Sequence variants of a minibinder against SepF

The target is cell division protein SepF from Streptosporangiales.

Target sequence: MMVKTLRPRDYNEALHVGHFFRNKRVPVVMDLTALPDDVAKQFVDFAAGLVFGRGGDMDRLAPKVFLLVPAGLARPAIVPDASPAG

Starting binder sequence: MKFYPIEISKEQWETLHSVLKEDGTEGAVAYVIEVSKNAVIVFAAPSLYKILKKYKKKVDSYRREIKGENQ

Modelled complex:
């Protein structure tokens, strides 16, 4: 199972999330813990737009950590740093 | 085909639009109205509208969890 974890430190890292999600068709863990909260919200909007357009899903693993799942793929069984406090 | 209005952020729309262009599925949106500096109304086909409506609720919840301010 391939899961790419991206820890963007600024807006330029958004290209990496978009690239992997569109082109590699792999689940992406978007770890926003290194970002100010307002930038993290901007990335949530960006990621939402990606998932809207591709028909995938976005799950929250922690307050600032999200899993992006491409359409046609099952949610990965591996949750590398998730806090699945149900 | 019917198109349904839904308000999303301008940033959400810009990213969505770029994906629709790459995929050749721009027809899922009839047109877009800018309602503020940060928000637009998108007129979306039914299948896209369902996704947008579902995600709007999820995104609102996710954004609240990131607040981290002095409220």
């Amino acid at each position: 199972m391939m899961v790419k974890t991206l820890r963007p430190r600024d807006y330029n890292e958004a290209l990496h999330v978009g690239h992997f999600f569109r082109n590699k068709r792999v689940p992406v863990v978007m770890d926003l813990t290194a970002l100010p909260d307002d930038v993290a919200k901007q990335f949530v909007d960006f990621a939402a737009g990606l998932v809207f357009g591709r028909g995938g899903d976005m799950d929250r693993l922690a307050p600032k950590v999200f899993l992006l799942v491409p359409a046609g793929l099952a949610r990965p069984a591996i949750v590398p740093d998730a806090s699945p406090a149900g | 085909m019917k198109f349904y209005p839904i308000e999303i952020s301008k940033e959400q729309w810009e990213t969505l639009h770029s994906v629709l262009k790459e995929d050749g599925t721009e027809g899922a949106v009839a047109y877009v109205i800018e309602v503020s500096k940060n928000a637009v109304i998108v007129f979306a086909a039914p299948s896209l509208y369902k996704i947008l409506k579902k995600y709007k609720k999820k995104v609102d919840s996710y954004r609240r969890e990131i607040k981290g301010e002095n409220q």

Every structure here is predicted, and each mutation's effect is inferred from a computed assessment of the interface rather than measured.

Problem: What does p.Asp23His/p.Tyr55Phe, one mutation in each of the binder's two interface helices, do to the starting design?

Solution: Predicted binding is far weaker, so the starting design stays. Binder Asp23 forms a salt bridge with target Arg54, while binder Tyr55 hydrogen-bonds to target Asp57 and the Gly56 backbone. The candidate cannot be placed reliably, but losing the negative charge, the hydroxyl or both could be responsible.

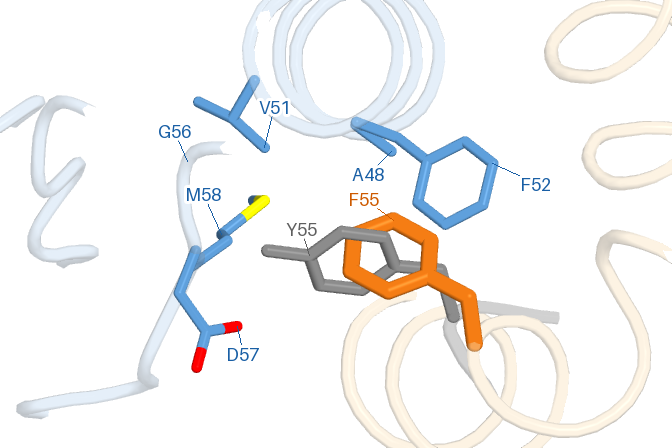
Here p.Tyr55Phe appears with the old side chain gray, the new one orange, and target residues including Phe52, Gly56 and Asp57 blue. In every panel, a dashed line is a polar contact in that particular model; the text goes by what most predictions agree on, which may be fewer bonds.

Problem: How does p.Tyr62Arg, in the second helix, fare?

Solution: It is predicted to destabilize the complex greatly and is dropped. The tyrosine lies against target Met58, Arg60 and Phe66 and hydrogen-bonds to the Met58 backbone. Arginine's placement is uncertain, but it probably suits this partly greasy, positively charged patch poorly.

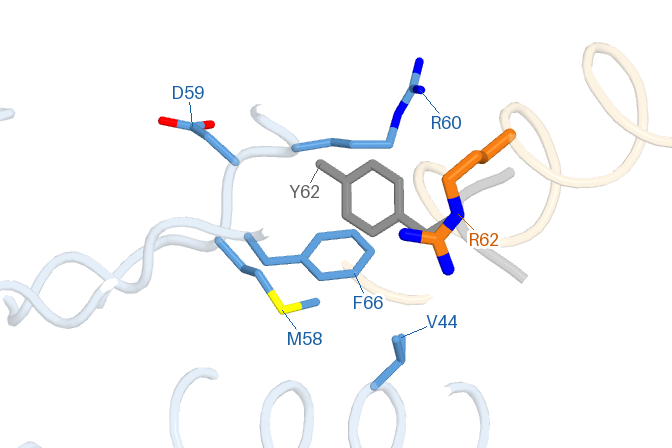
The p.Tyr62Arg candidate is overlaid on the earlier pose beside target Met58, Arg60 and Phe66.

Problem: What about p.Ile66Tyr, at the end of that helix?

Solution: This candidate is predicted to bind more weakly, so isoleucine stays. Binder Ile66 nestles among target Asp37, Ala40, Lys41 and Lys64. Tyrosine may be too bulky for that space, though no dependable structure confirms it.

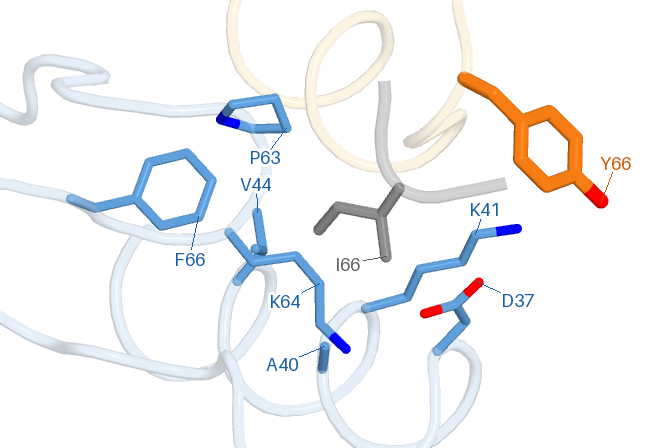
An overlay on the earlier pose shows p.Ile66Tyr among target Asp37, Ala40, Lys41 and Lys64.

Problem: What happens when p.Gln12Arg/p.Ile66Asp adds a charge to each helix?

Solution: Predicted binding is much weaker, and neither mutation is kept. Binder Gln12 hydrogen-bonds to target Asp45 and touches target Phe52. Arginine may be too long there, and aspartate gives up the hydrophobic surface of binder Ile66. The binding mode is unresolved, and the two effects cannot be separated.

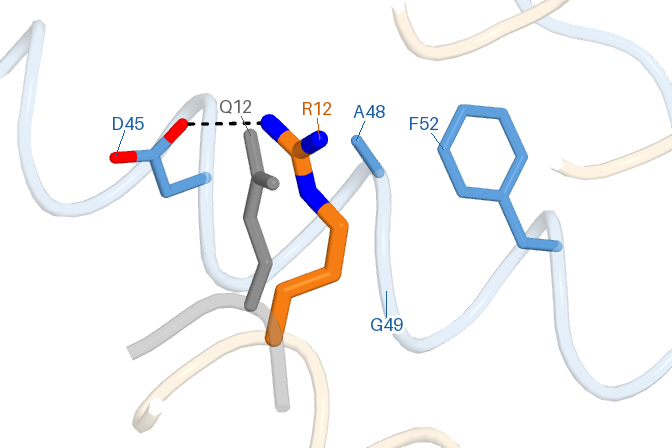
The p.Gln12Arg mutation is shown with target Asp45, Ala48, Gly49 and Phe52.

Problem: How does p.Ser9Thr/p.Glu11Ile, where the first strand meets the first helix, compare?

Solution: The pair is predicted to bind far more tightly and becomes the best design so far. Binder Thr9 keeps serine's hydrogen bond to target Asp45 and adds packing there, as does binder Arg63. Binder Ile11 loses glutamate's hydrogen bond to target Gln42 but still touches Gln42 and Asp45, and now reaches target Phe46. Added nonpolar contact and less negative charge beside Asp45 plausibly help, although neither mutation is tested alone.

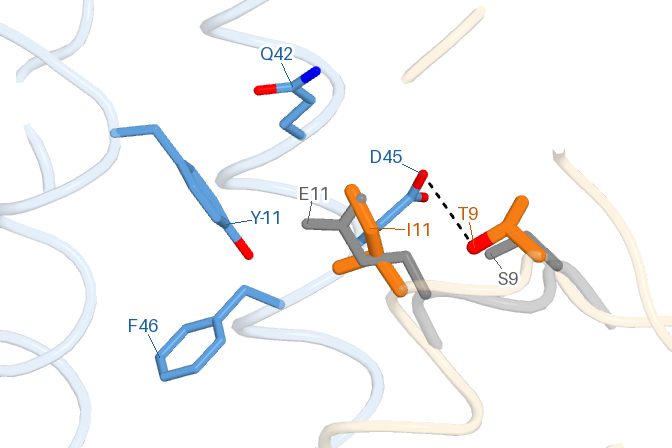
Both mutations of p.Ser9Thr/p.Glu11Ile appear with target Tyr11, Gln42, Asp45 and Phe46.

Problem: What is the effect of p.Leu52Met in the second helix?

Solution: Predicted binding is stronger, and methionine is carried forward. Both side chains rest on target Phe52, which now also meets binder Ile8. The flexible, unbranched methionine may let its neighbours settle around the ring.

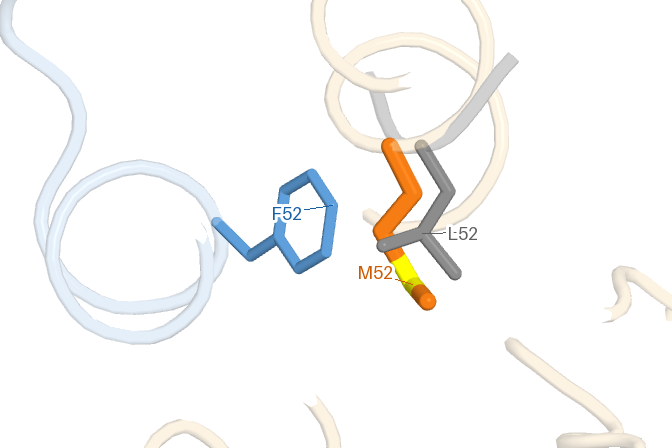
The binder's p.Leu52Met is drawn beside target Phe52.

Problem: What follows from p.Ile8Tyr/p.Glu69Lys, in the first strand and the C-terminal loop?

Solution: The candidate is predicted to bind much more weakly and is set aside. Binder Ile8 touches target Phe52, and binder Glu69 forms a salt bridge with target Lys41. Without a trustworthy new pose, crowding by tyrosine and repulsion between lysines both remain possibilities.

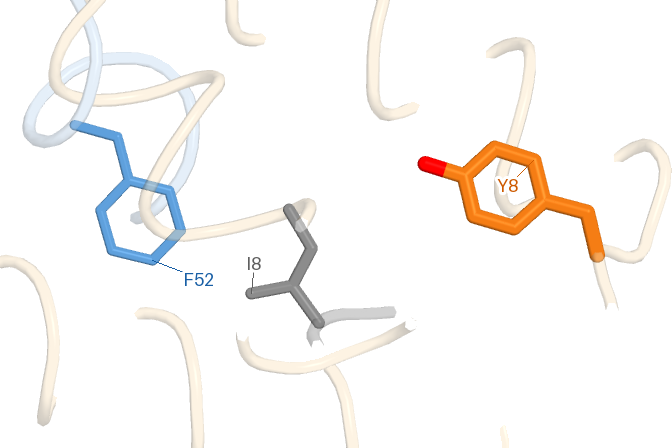
Laid onto the earlier pose, p.Ile8Tyr is shown with target Phe52.

Problem: How does the first helix respond to p.Leu16Ser?

Solution: A large destabilization of the complex is predicted, so leucine remains. Binder Leu16 belongs to the hydrophobic group around target Phe52. The candidate's arrangement is uncertain, but a small, polar serine would probably leave that ring less covered.

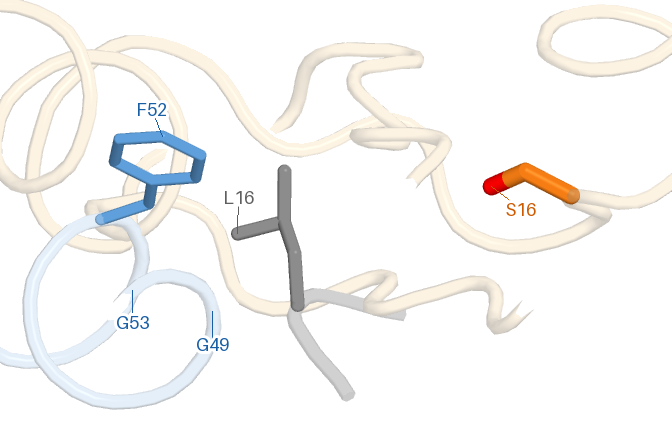
The p.Leu16Ser candidate is superimposed on the earlier pose near target Gly49, Phe52 and Gly53.

Problem: What does p.Lys67Ser do in the loop after the second helix?

Solution: Predicted binding is essentially unchanged, and the best design so far keeps lysine. Either residue only grazes target Asp37 and Lys41, which likely explains the indifference.

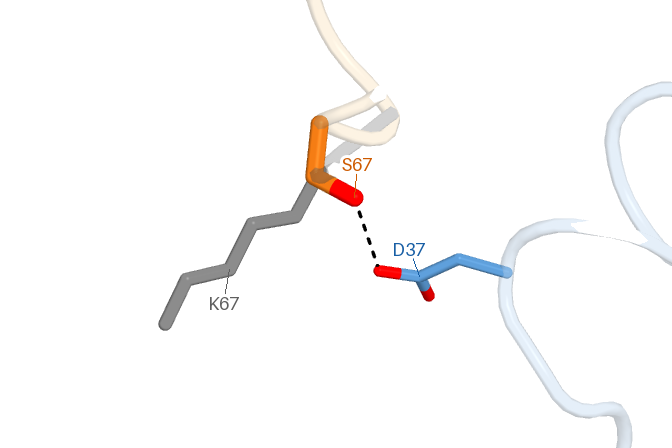
This view shows p.Lys67Ser and target Asp37.

Problem: And p.Val19Lys, in the first helix?

Solution: Predicted binding is far weaker, so valine stays. Binder Val19 contacts target Arg22, Leu50, Gly53 and Arg54. Lysine keeps only the last two, adding a hydrogen bond to the Gly53 backbone. Meanwhile, target Arg22 loses its hydrogen bonds to binder Ser18 and its salt bridge to binder Glu22. A positive charge between two arginines probably unsettles this whole edge.

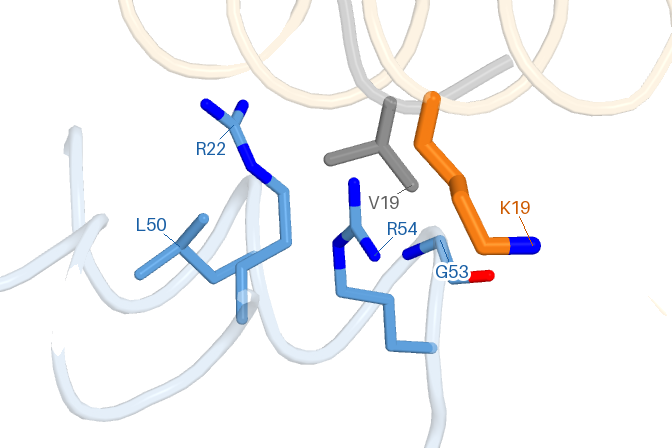
Target Arg22, Leu50, Gly53 and Arg54 are drawn around p.Val19Lys.

Problem: What comes of p.Gln12Phe, earlier in the same helix?

Solution: It is predicted to bind far more weakly and is not kept. Glutamine fits against target Asp45, Ala48 and Phe52, hydrogen-bonding to Asp45. Phenylalanine cannot make that bond, and no reliable pose emerges. As the arginine candidate also suggests, this site may need a modestly sized polar residue.

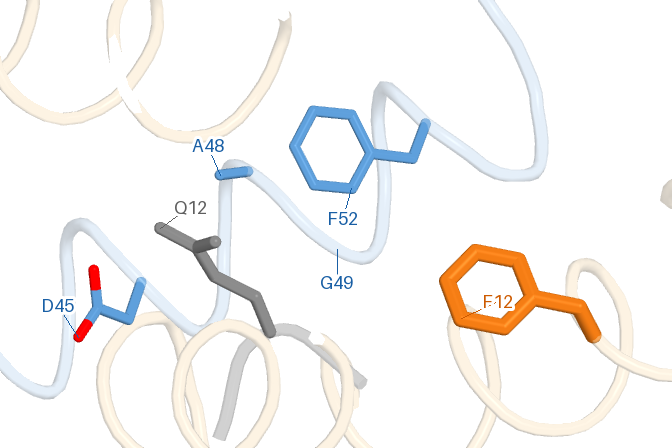
Placed on the earlier pose, p.Gln12Phe appears with target Asp45, Ala48 and Phe52.

Problem: How does p.Val59Ala, midway along the second helix, turn out?

Solution: It is predicted to stabilize the complex and joins the best design so far. Valine presses on target Ala48, whereas alanine only brushes target Val44, Asp45 and Ala48. Binder Tyr55 now reaches target Met58, and binder Arg63 reaches target Val44. The smaller side chain may let the helix sit closer.

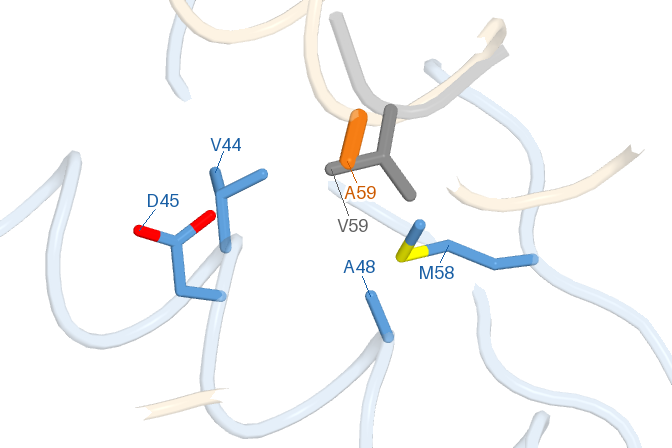
The p.Val59Ala mutation is shown with target Val44, Asp45, Ala48 and Met58.

Problem: What does p.Glu65Lys/p.Ile66Val do at that helix's end?

Solution: Predicted binding is weaker, and both are dropped. Binder Lys65 still touches target Arg60 but brings a like charge close to it. Binder Val66 retains target Asp37, Lys41 and Phe66 while losing Ala40 and Lys64, and binder Arg63 loses packing against target Val44 and Asp45. Repulsion, a less filled pocket or both may be at work.

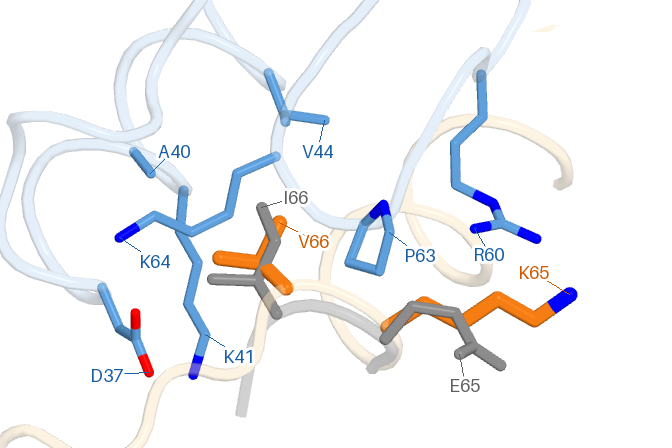
Here p.Glu65Lys/p.Ile66Val appears with target residues including Ala40, Lys41, Arg60 and Lys64.

Problem: How does p.Tyr62Arg behave in the current background?

Solution: The candidate is predicted to bind much more weakly, so tyrosine stays. Binder Tyr62 now hydrogen-bonds to the backbones of target Met58 and Arg60. Arginine loses both bonds, along with packing against target Val44 and Asp59. Binder Lys58 also loses its links to target Met58 and Asp59. A new hydrogen bond from binder Glu22 to target Asn23 apparently cannot make up for the aromatic anchor.

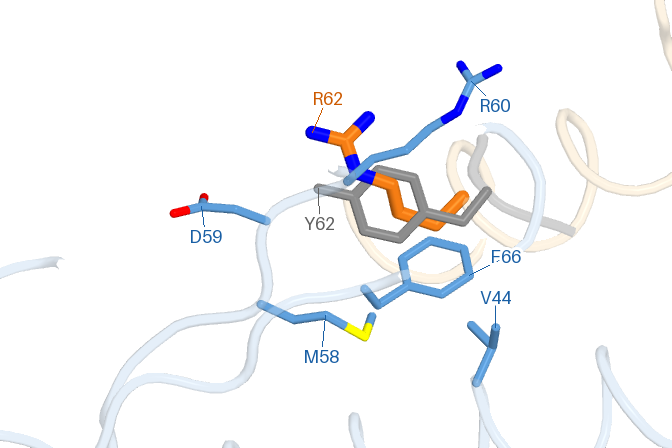
The p.Tyr62Arg mutation is drawn with target Val44, Met58, Asp59, Arg60 and Phe66.

Problem: What about the adjacent second-helix mutations p.Tyr55Phe/p.Lys56Leu?

Solution: Together they are predicted to destabilize the complex and are left out. Binder Phe55 keeps tyrosine's packing and adds target Ala48, while binder Leu56 leans on target Phe52, which lysine scarcely reaches. However, the hydrogen bonds to target Gly56 and Asp57 disappear. Both candidates lacking this hydroxyl fare worse, suggesting it matters, though neither isolates it.

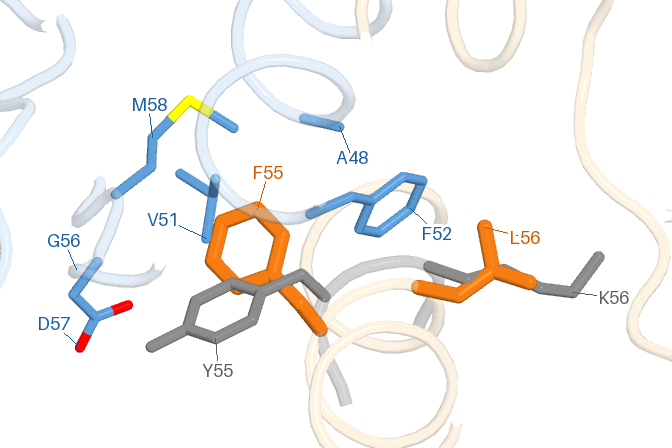
Target Ala48, Phe52, Gly56 and Asp57 are among the residues shown with p.Tyr55Phe/p.Lys56Leu.

Problem: What does p.Met52Trp do in the same helix?

Solution: Weaker binding is predicted, so methionine stays. Tryptophan also contacts target Phe52, and some contacts appear elsewhere, including binder Leu48 against that ring. Yet binder Tyr55 loses its hydrogen bond to target Asp57, and binder Arg63 loses packing on target Val44 and Asp45. The rigid bulk may shift the helix where methionine adapts.

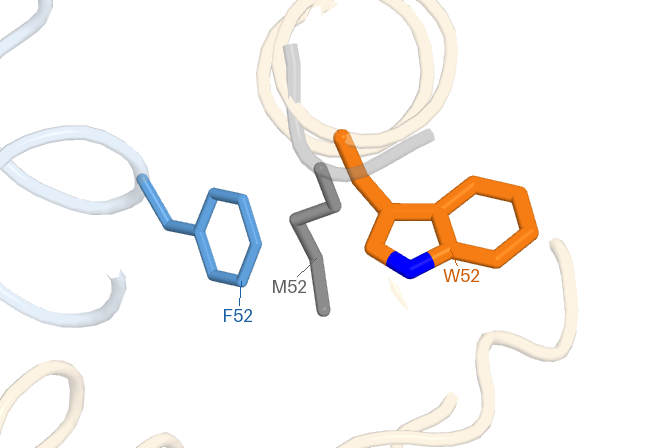
The binder's p.Met52Trp is shown next to target Phe52.

The best design overall carries p.Ser9Thr/p.Glu11Ile/p.Leu52Met/p.Val59Ala and is predicted to bind far more tightly than the start, with a confidently modelled interface.

Final binder sequence: MKFYPIEITKIQWETLHSVLKEDGTEGAVAYVIEVSKNAVIVFAAPSLYKIMKKYKKKADSYRREIKGENQ

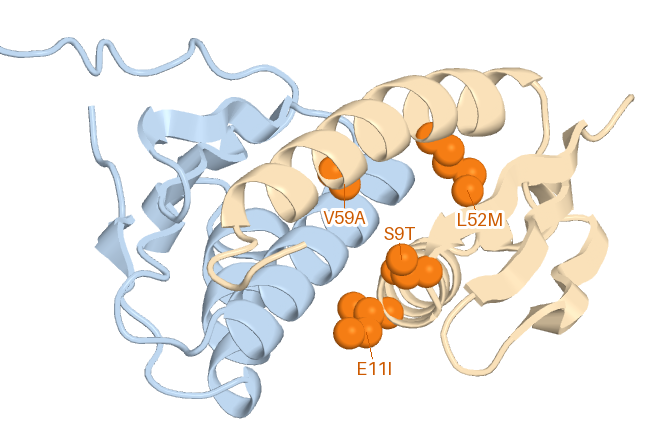
The final complex shows the target in pale blue and the binder in pale orange, with side chains that differ from the start as orange spheres.

Against SepF, the predictions favor a hydrophobic cradle for target Phe52, built from binder Ile8, Leu16, Ile51, a flexible Met52 and Tyr55. Binder Thr9, Gln12 and Arg63 supply polar partners for target Asp45, with nonpolar Ile11 alongside. Binder Tyr55 and Tyr62 combine ring packing with hydrogen bonds along the target's Gly56 to Arg60 stretch.

Size and charge matter too. The predictions favor a small residue at binder position 59, valine at 19 and isoleucine at 66, with acidic residues facing target Arg22, Arg54 and Arg60. They argue against large side chains at binder position 12, bulky aromatics at 52 and 66, a small polar residue at 16, and positive charges beside the target's arginines.